Engineer: The target is the head-tail adaptor protein from Rhodobacterales.

Target sequence: MNAFATAMNMIFTDPNMAMDAIWFTGGTGPGVAIRVIRKSSDEITPFGAGRIQSETTQIDARVADMPTPASGDQIRIGQEDFILQGDPKLDRERLIWTLNTRTP

Starting antibody Fv: VH: EVQLQQSGPGLVKPSQTLSLTCAISGDSITGSYSLWNWIRQSPSRGLEWLGRTIYAGEWVNDYAVSVKSRITINPDTSKNQFSLQLNSVTPEDTAVYYCARSVLSLFEGGPSFTIDVWGQGTMVTVSS VL: QAVVTQPASVSGSPGQSITISCTGTSSDIGDRGYISWYQQHPGKAPKLIIYETSKRASGISYRFSGSKSGNTASLTISGLQAEDEANYYCSSSDYPWSFGGGTKVTVL

A model of the two together, with the target as the first chain:
Amino acid sequence: MNAFATAMNMIFTDPNMAMDAIWFTGGTGPGVAIRVIRKSSDEITPFGAGRIQSETTQIDARVADMPTPASGDQIRIGQEDFILQGDPKLDRERLIWTLNTRTP
Amino acid sequence: EVQLQQSGPGLVKPSQTLSLTCAISGDSITGSYSLWNWIRQSPSRGLEWLGRTIYAGEWVNDYAVSVKSRITINPDTSKNQFSLQLNSVTPEDTAVYYCARSVLSLFEGGPSFTIDVWGQGTMVTVSS
Amino acid sequence: QAVVTQPASVSGSPGQSITISCTGTSSDIGDRGYISWYQQHPGKAPKLIIYETSKRASGISYRFSGSKSGNTASLTISGLQAEDEANYYCSSSDYPWSFGGGTKVTVL
């Protein structure tokens, strides 16, 4: 395991950076327990006098934990559900998925 | 403030071993999510990354393919420093050598590392 | 091997704005790449000025800005000053081992 892969594994096992989640392929079965990083949906769009909060959430997951993510899959974090949308993005080392999601 | 201070000889004969040391102040070498790098710069190759190390309960190293057979990076936690050894040097290894810290960034597009602190550089000439 | 390309030199007069390009592939710059920019004065180590394509490092003047469009990242220096004369390097943040060849900025 190289230093980059080691750093990624440290991040996903750190309780201050990553959290427990369940991945549901196709919405059936008990799901697969994984570790994810949830990124803020605080994307701000200036709009005259106010802000519009995005409902889009980005989630990072290790390829080893989630080998076949697909649009329409679900990720549950605590009591919140997220639906994968669009194609998952892979990093250059092919170790980390970046997943765009929406709330149901 | 994090600072990296380099030391080591500036002249090395061909076939010998190049050895440099980087001392860290303002940060711990075992600090989370920091990678400790060696990079060199020459007119013919520009900036060239050589290798890095990270502490994760044990030390894990990456080396550039171009130098993988000749390079060793040795951390020393008691001195808060890390060293570079490059064996069997030739005149093509003549360069300014830098140690550098890279740190984690978490953003859209996923986690990545950015070099944020450089040592002062050491000019190493490989010549008879 | 370097996968990003920079012009060898760019010049401008004091007070003008200049732009340095950094062109690569879609995997280096496009949808998935982050770009860092480094300033290097003669005889000095490189210094981080821009990370994550557009964010200024701590203590870096607002005259420095970064952007990306397609497979090209750009560093813009507005209000050009004599101390901006230096070499400037781009690098992929996902590939700290991938540096551009550098651009010499000359202030006329």

Analyst: All structures and binding effects here are predictions, not measurements, and may be mistaken.

Engineer: Numbering sequentially along each chain, what do heavy L106I and F113I do in the first trial?

Analyst: Predicted affinity falls. Heavy L106 originally rests against target M17, and heavy F113 against target F4, A7 and M8. The variant cannot be placed reliably, but isoleucine may cover that hydrophobic helical surface less well than a ring.

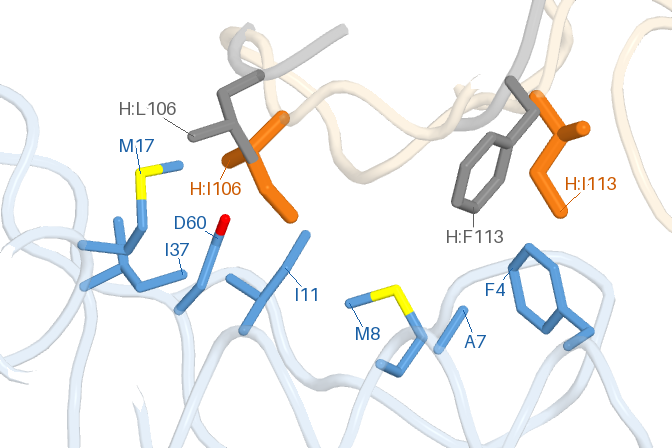
Heavy L106I and F113I near target F4, M8 and M17, with old side chains gray, new ones orange and target residues blue. These views use one predicted model apiece and draw its polar contacts as dashes; the text goes by what most predictions agree on, which may be fewer bonds.

Engineer: What about heavy V60L, G110V and P111L?

Analyst: The variant is inferior by the score, so the start remains the running best. Heavy V60 meets target N2, A3 and T6, heavy P111 meets target M8, and heavy G110 grazes target K39, D60 and T98. Replacing both glycine and proline could reshape CDR-H3, though no dependable pose shows this.

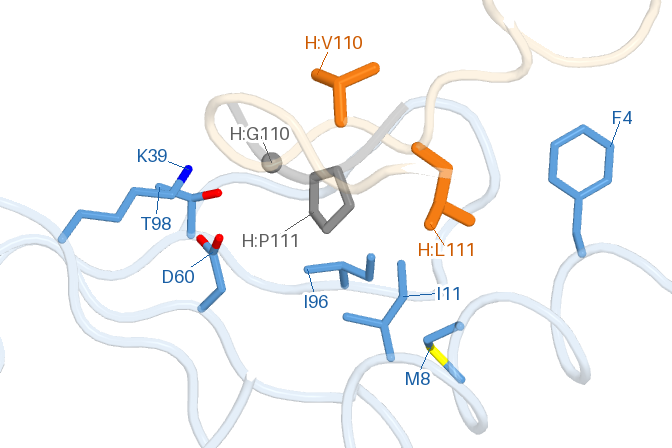
Heavy P111L and G110V near target M8, K39, D60 and T98.

Engineer: And heavy S32K with light D28E?

Analyst: Predicted affinity rises, and both carry forward. Heavy S32 has no stable contact, whereas lysine reaches target D14 to form a salt bridge. Light E28 loses the aspartate's bridge to target R92 and only brushes it. The lysine is the likelier contributor, but it is not tested alone.

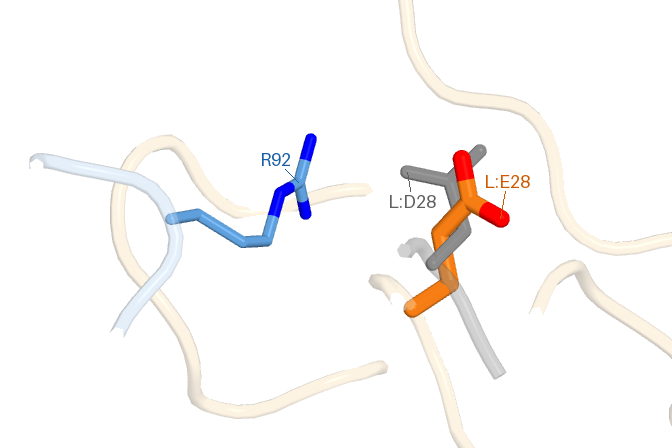
Light D28E beside target R92.

Engineer: How do heavy Y33N and F107D fare with light Y95W?

Analyst: Predicted affinity falls sharply. In the running best, heavy Y33 lies against target M10, I11, D14 and M17, hydrogen bonding to D14 and the M10 backbone. Heavy F107 skims target K39, and light Y95 contacts target F4 and E93. The new pose is uncertain, but asparagine probably cannot replace tyrosine's reach and packing.

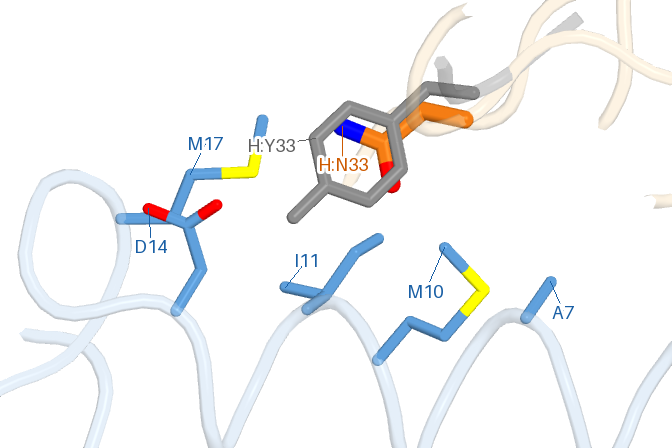
Heavy Y33N near target M10, I11, D14 and M17.

Engineer: What happens with heavy Y33V and Y55F?

Analyst: Predicted affinity is much lower, with no trustworthy pose. Heavy Y55 only grazes target M10, so suspicion falls on losing heavy Y33. Valine is hydrophobic, but short and without a hydroxyl for hydrogen bonding.

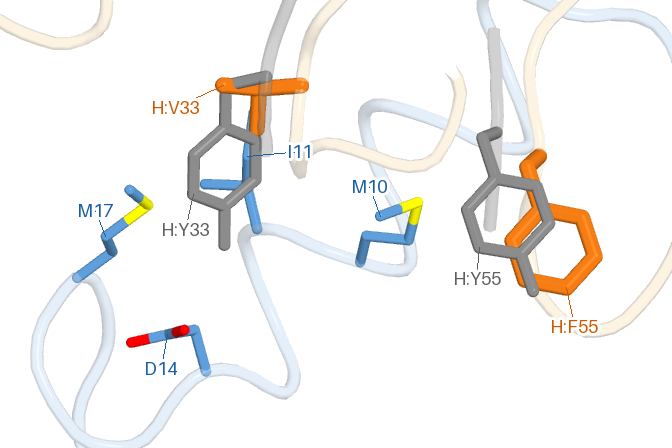
Heavy Y33V and Y55F near target M10 and D14.

Engineer: And heavy Y33S with L104I?

Analyst: The pair is far inferior by the score, and its placement is unresolved. Serine keeps a hydroxyl but probably cannot reach where tyrosine's does. Isoleucine's different branching may also disturb the contact of heavy L104 with target I11.

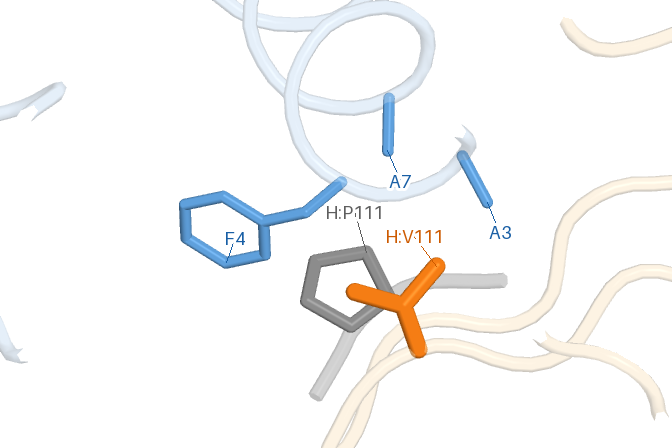
Heavy P111V near target A3, F4 and A7.

Engineer: That pair belongs one trial later. What about heavy I54D and P111V, which precede it?

Analyst: Predicted affinity falls, and the binder adopts a different pose. Heavy I54 sits against target A3 and A7, while aspartate merely brushes target M10. At heavy 111, valine meets target F4 and A7 instead of M8. A charge plausibly suits the alanine patch poorly. Neither this pair nor heavy Y33S with L104I is kept.

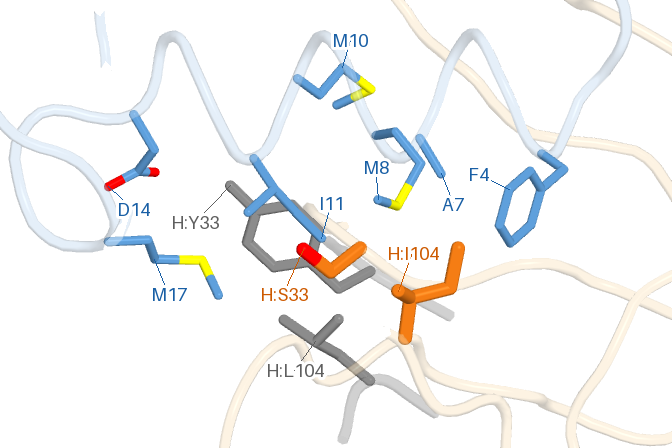
Heavy Y33S and L104I near target M10, I11 and D14.

Engineer: What comes of heavy F107M with light D94G and Y95G?

Analyst: Predicted affinity is lower. Heavy F107 has little contact to lose, but light D94 leans on target R92, and light Y95 on target F4 and E93. Glycines remove both side chains and may loosen CDR-L3, although the new contacts are unknown.

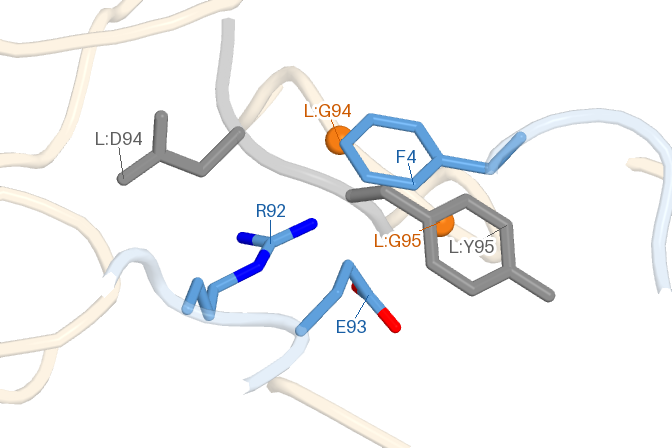
Light D94G and Y95G near target F4, R92 and E93.

Engineer: How about heavy Y33P and F107I with light S92T?

Analyst: Predicted affinity falls steeply, and no reliable pose emerges. Heavy F107 and light S92 only skim target K39 and R92, respectively. The likelier cost is at heavy 33, where proline removes the aromatic ring and hydroxyl while constraining the backbone.

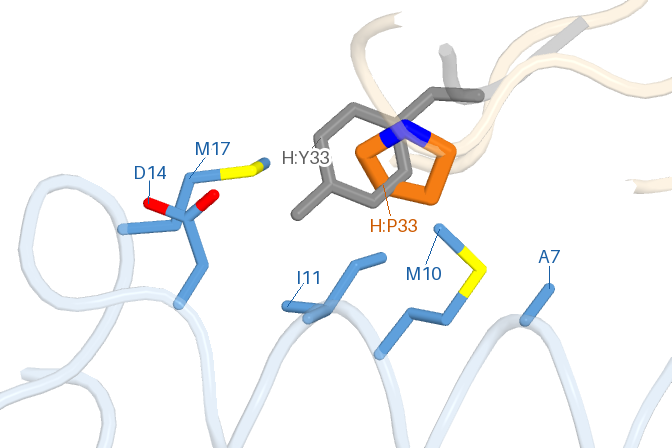
Heavy Y33P near target M10, I11 and D14.

Engineer: And heavy L106R, F107M and F113L?

Analyst: This trial is inferior by the score. Heavy L106 touches target M17, and heavy F113 covers target A7 and M8. Adding charge at one nonpolar contact and shrinking the other could each hurt, but the pose is too uncertain to tell.

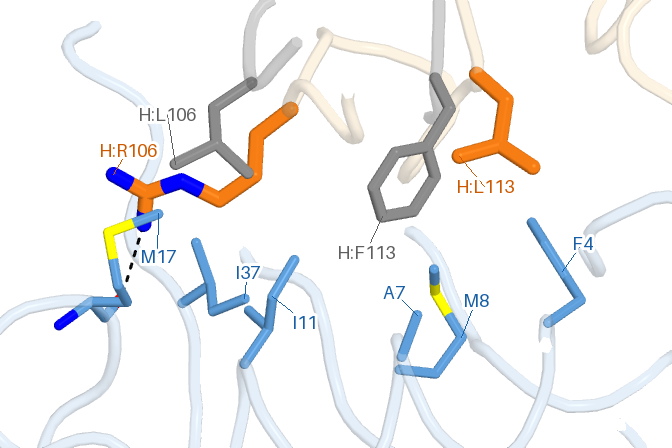
Heavy L106R and F113L near target A7, M8 and M17.

Engineer: What do heavy A56R and L104F do with light E28D?

Analyst: Predicted affinity is far lower. Heavy A56 and L104 fit against target M10 and I11, respectively, so bulkier replacements may crowd the helix, though no firm pose confirms it. Light E28D simply restores the starting residue near target R92.

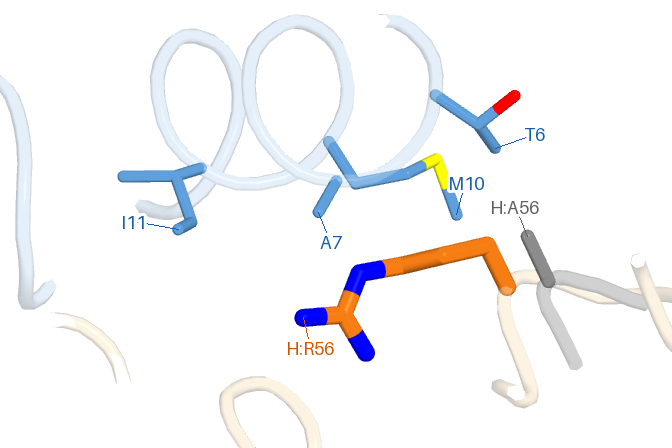
Heavy A56R near target T6, A7, M10 and I11.

Engineer: What about heavy K32Y and N61S?

Analyst: Predicted affinity falls. Heavy N61 has no lasting target contact, while heavy K32 pairs with target D14. The variant's placement is unclear, but neutral tyrosine cannot keep that salt bridge, which may explain the decline.

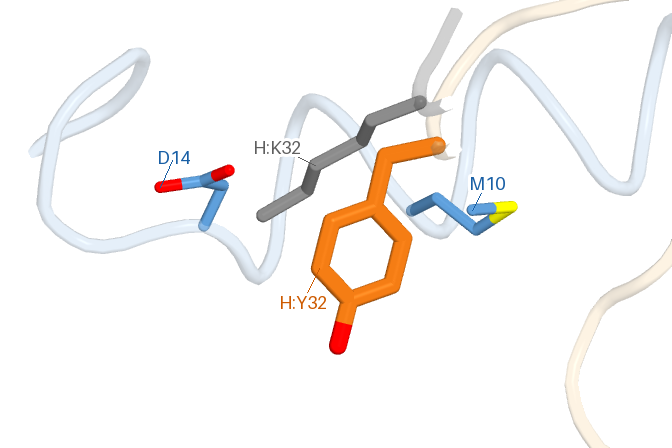
Heavy K32Y near target M10 and D14.

Engineer: And heavy Y33P with R52K?

Analyst: The result is far inferior by the score, without a credible pose. Heavy R52 only brushes target F4. Every variant lacking heavy Y33 suffers a large predicted loss, which points to the tyrosine even though it is never changed alone.

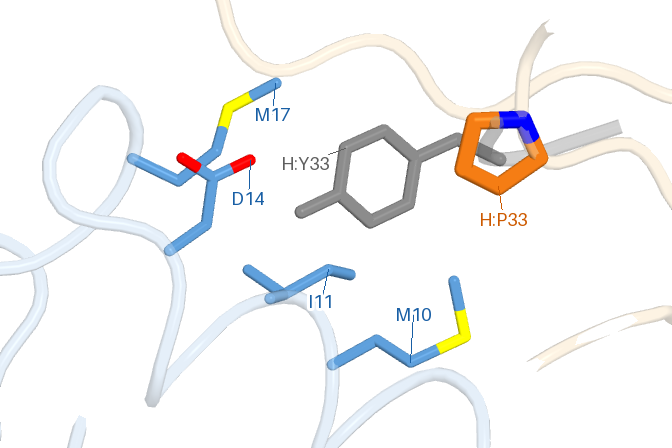
Heavy Y33P near target M10 and D14, with the variant laid onto the earlier pose.

Engineer: How do heavy K32S and G110P fare with light S92E?

Analyst: Predicted affinity is about unchanged, so the running best stays. The salt bridge to target D14 disappears, as does heavy Y33's hydrogen bond to the target M10 backbone. In exchange, light E92 bridges to target R92, heavy P110 meets target D91, and heavy G109 makes a backbone hydrogen bond to target K39. Gains and losses seem to cancel.

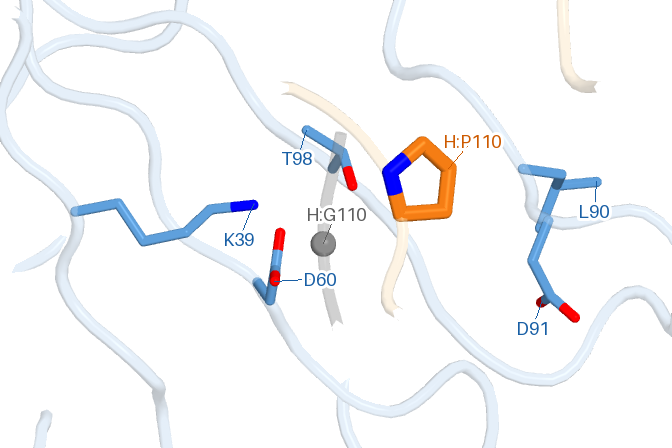
Heavy G110P near target K39 and D91.

Engineer: What happens with heavy I54F and P111L?

Analyst: Predicted affinity is higher, and both join the running best. Heavy F54 keeps target A3 and trades A7 for M10. Heavy L111 reaches target F4 and I96 as well as M8. The pose shifts, giving light D94 a salt bridge to target R92 while heavy Y33 loses some packing. Larger hydrophobic side chains plausibly fill this surface better, though heavy P111L also appears in an earlier losing combination.

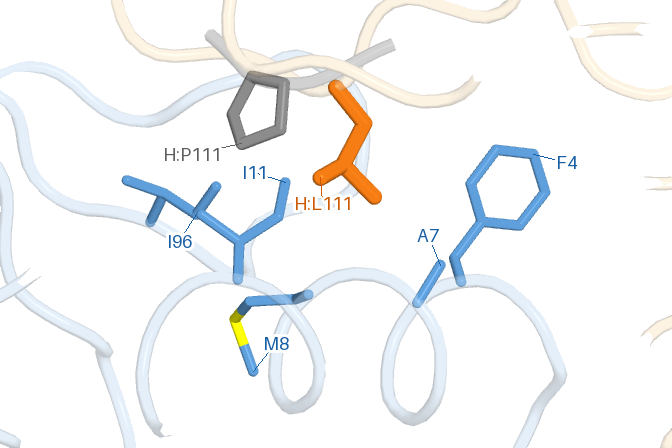
Heavy P111L near target F4, M8 and I96, with the old binder laid onto the new pose.

Engineer: And heavy E108S with light Y95F?

Analyst: Predicted affinity falls, so the pair is dropped. Light F95 meets target F4 just as tyrosine does. Heavy E108 has no steady contact, while serine grazes target K39, Q58 and T98, and some packing is gained elsewhere. These contacts do not explain the loss.

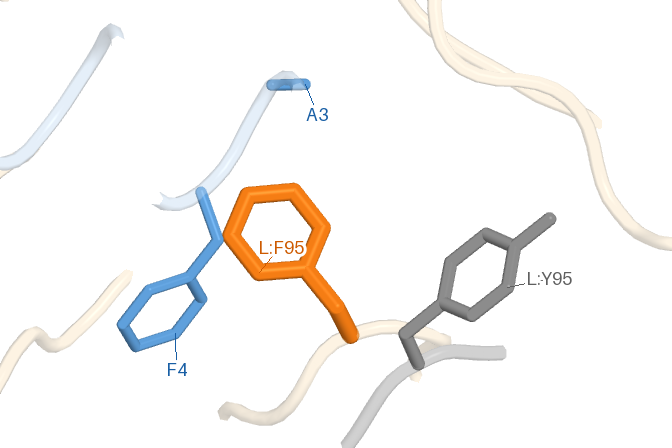
Light Y95F near target A3 and F4.

Engineer: What about heavy G31S and E58K with light Y95F?

Analyst: This variant is superior by the score, and all three substitutions are kept. Neither heavy position steadily touches the target before or after, and light 95 stays against target F4, so the contacts leave the gain unexplained. Light Y95F accompanies both a rise and a fall, leaving its own effect unknown.

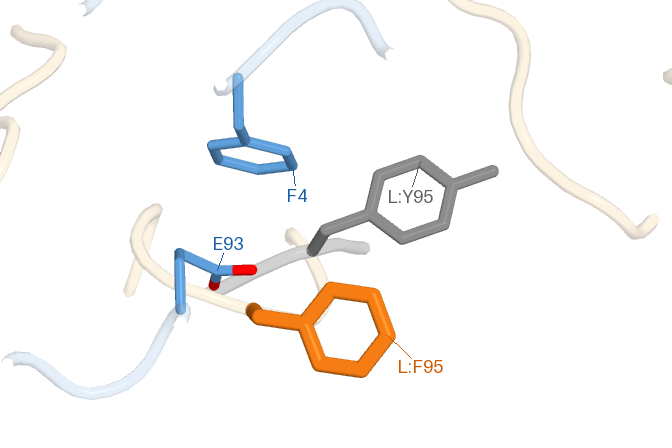
Light Y95F near target F4 and E93.

Engineer: Which design is best overall?

Analyst: The one carrying heavy G31S, S32K, I54F, E58K and P111L with light D28E and Y95F. Its predicted affinity is far higher than the start's, and its modelled interface is moderately confident.

Final design: VH: EVQLQQSGPGLVKPSQTLSLTCAISGDSITSKYSLWNWIRQSPSRGLEWLGRTFYAGKWVNDYAVSVKSRITINPDTSKNQFSLQLNSVTPEDTAVYYCARSVLSLFEGGLSFTIDVWGQGTMVTVSS VL: QAVVTQPASVSGSPGQSITISCTGTSSEIGDRGYISWYQQHPGKAPKLIIYETSKRASGISYRFSGSKSGNTASLTISGLQAEDEANYYCSSSDFPWSFGGGTKVTVL

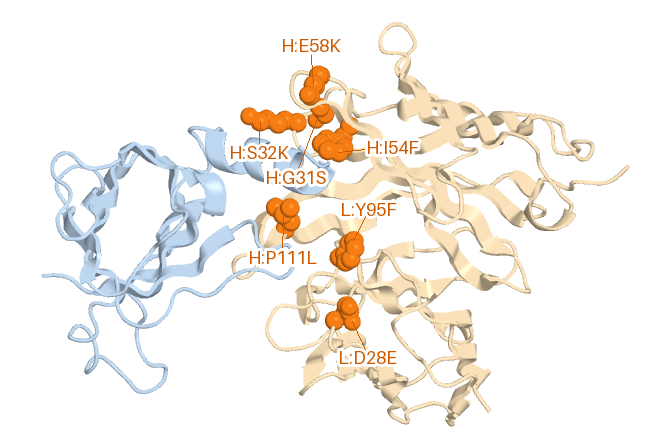
The final complex, with the target pale blue, the binder pale orange and side chains differing from the start as orange spheres.

Engineer: What does this target want from a binder?

Analyst: The predictions favor hydrophobic coverage of the target's helical A3, F4, A7, M8, M10 and I11. That comes from aromatics at heavy 54, heavy 113 and light 95, leucines at heavy 104 and 111, and a small alanine at heavy 56. Heavy Y33 looks most important, combining packing with hydrogen bonds. Complementary charges complete the interface: heavy K32 with target D14, and light D94 with target R92.

The predictions disfavor replacing heavy Y33, putting charge at heavy 54, 56 or 106, shrinking heavy F113, or reducing light 94 and 95 to glycine. Since the substitutions always come in groups, each preference remains an inference.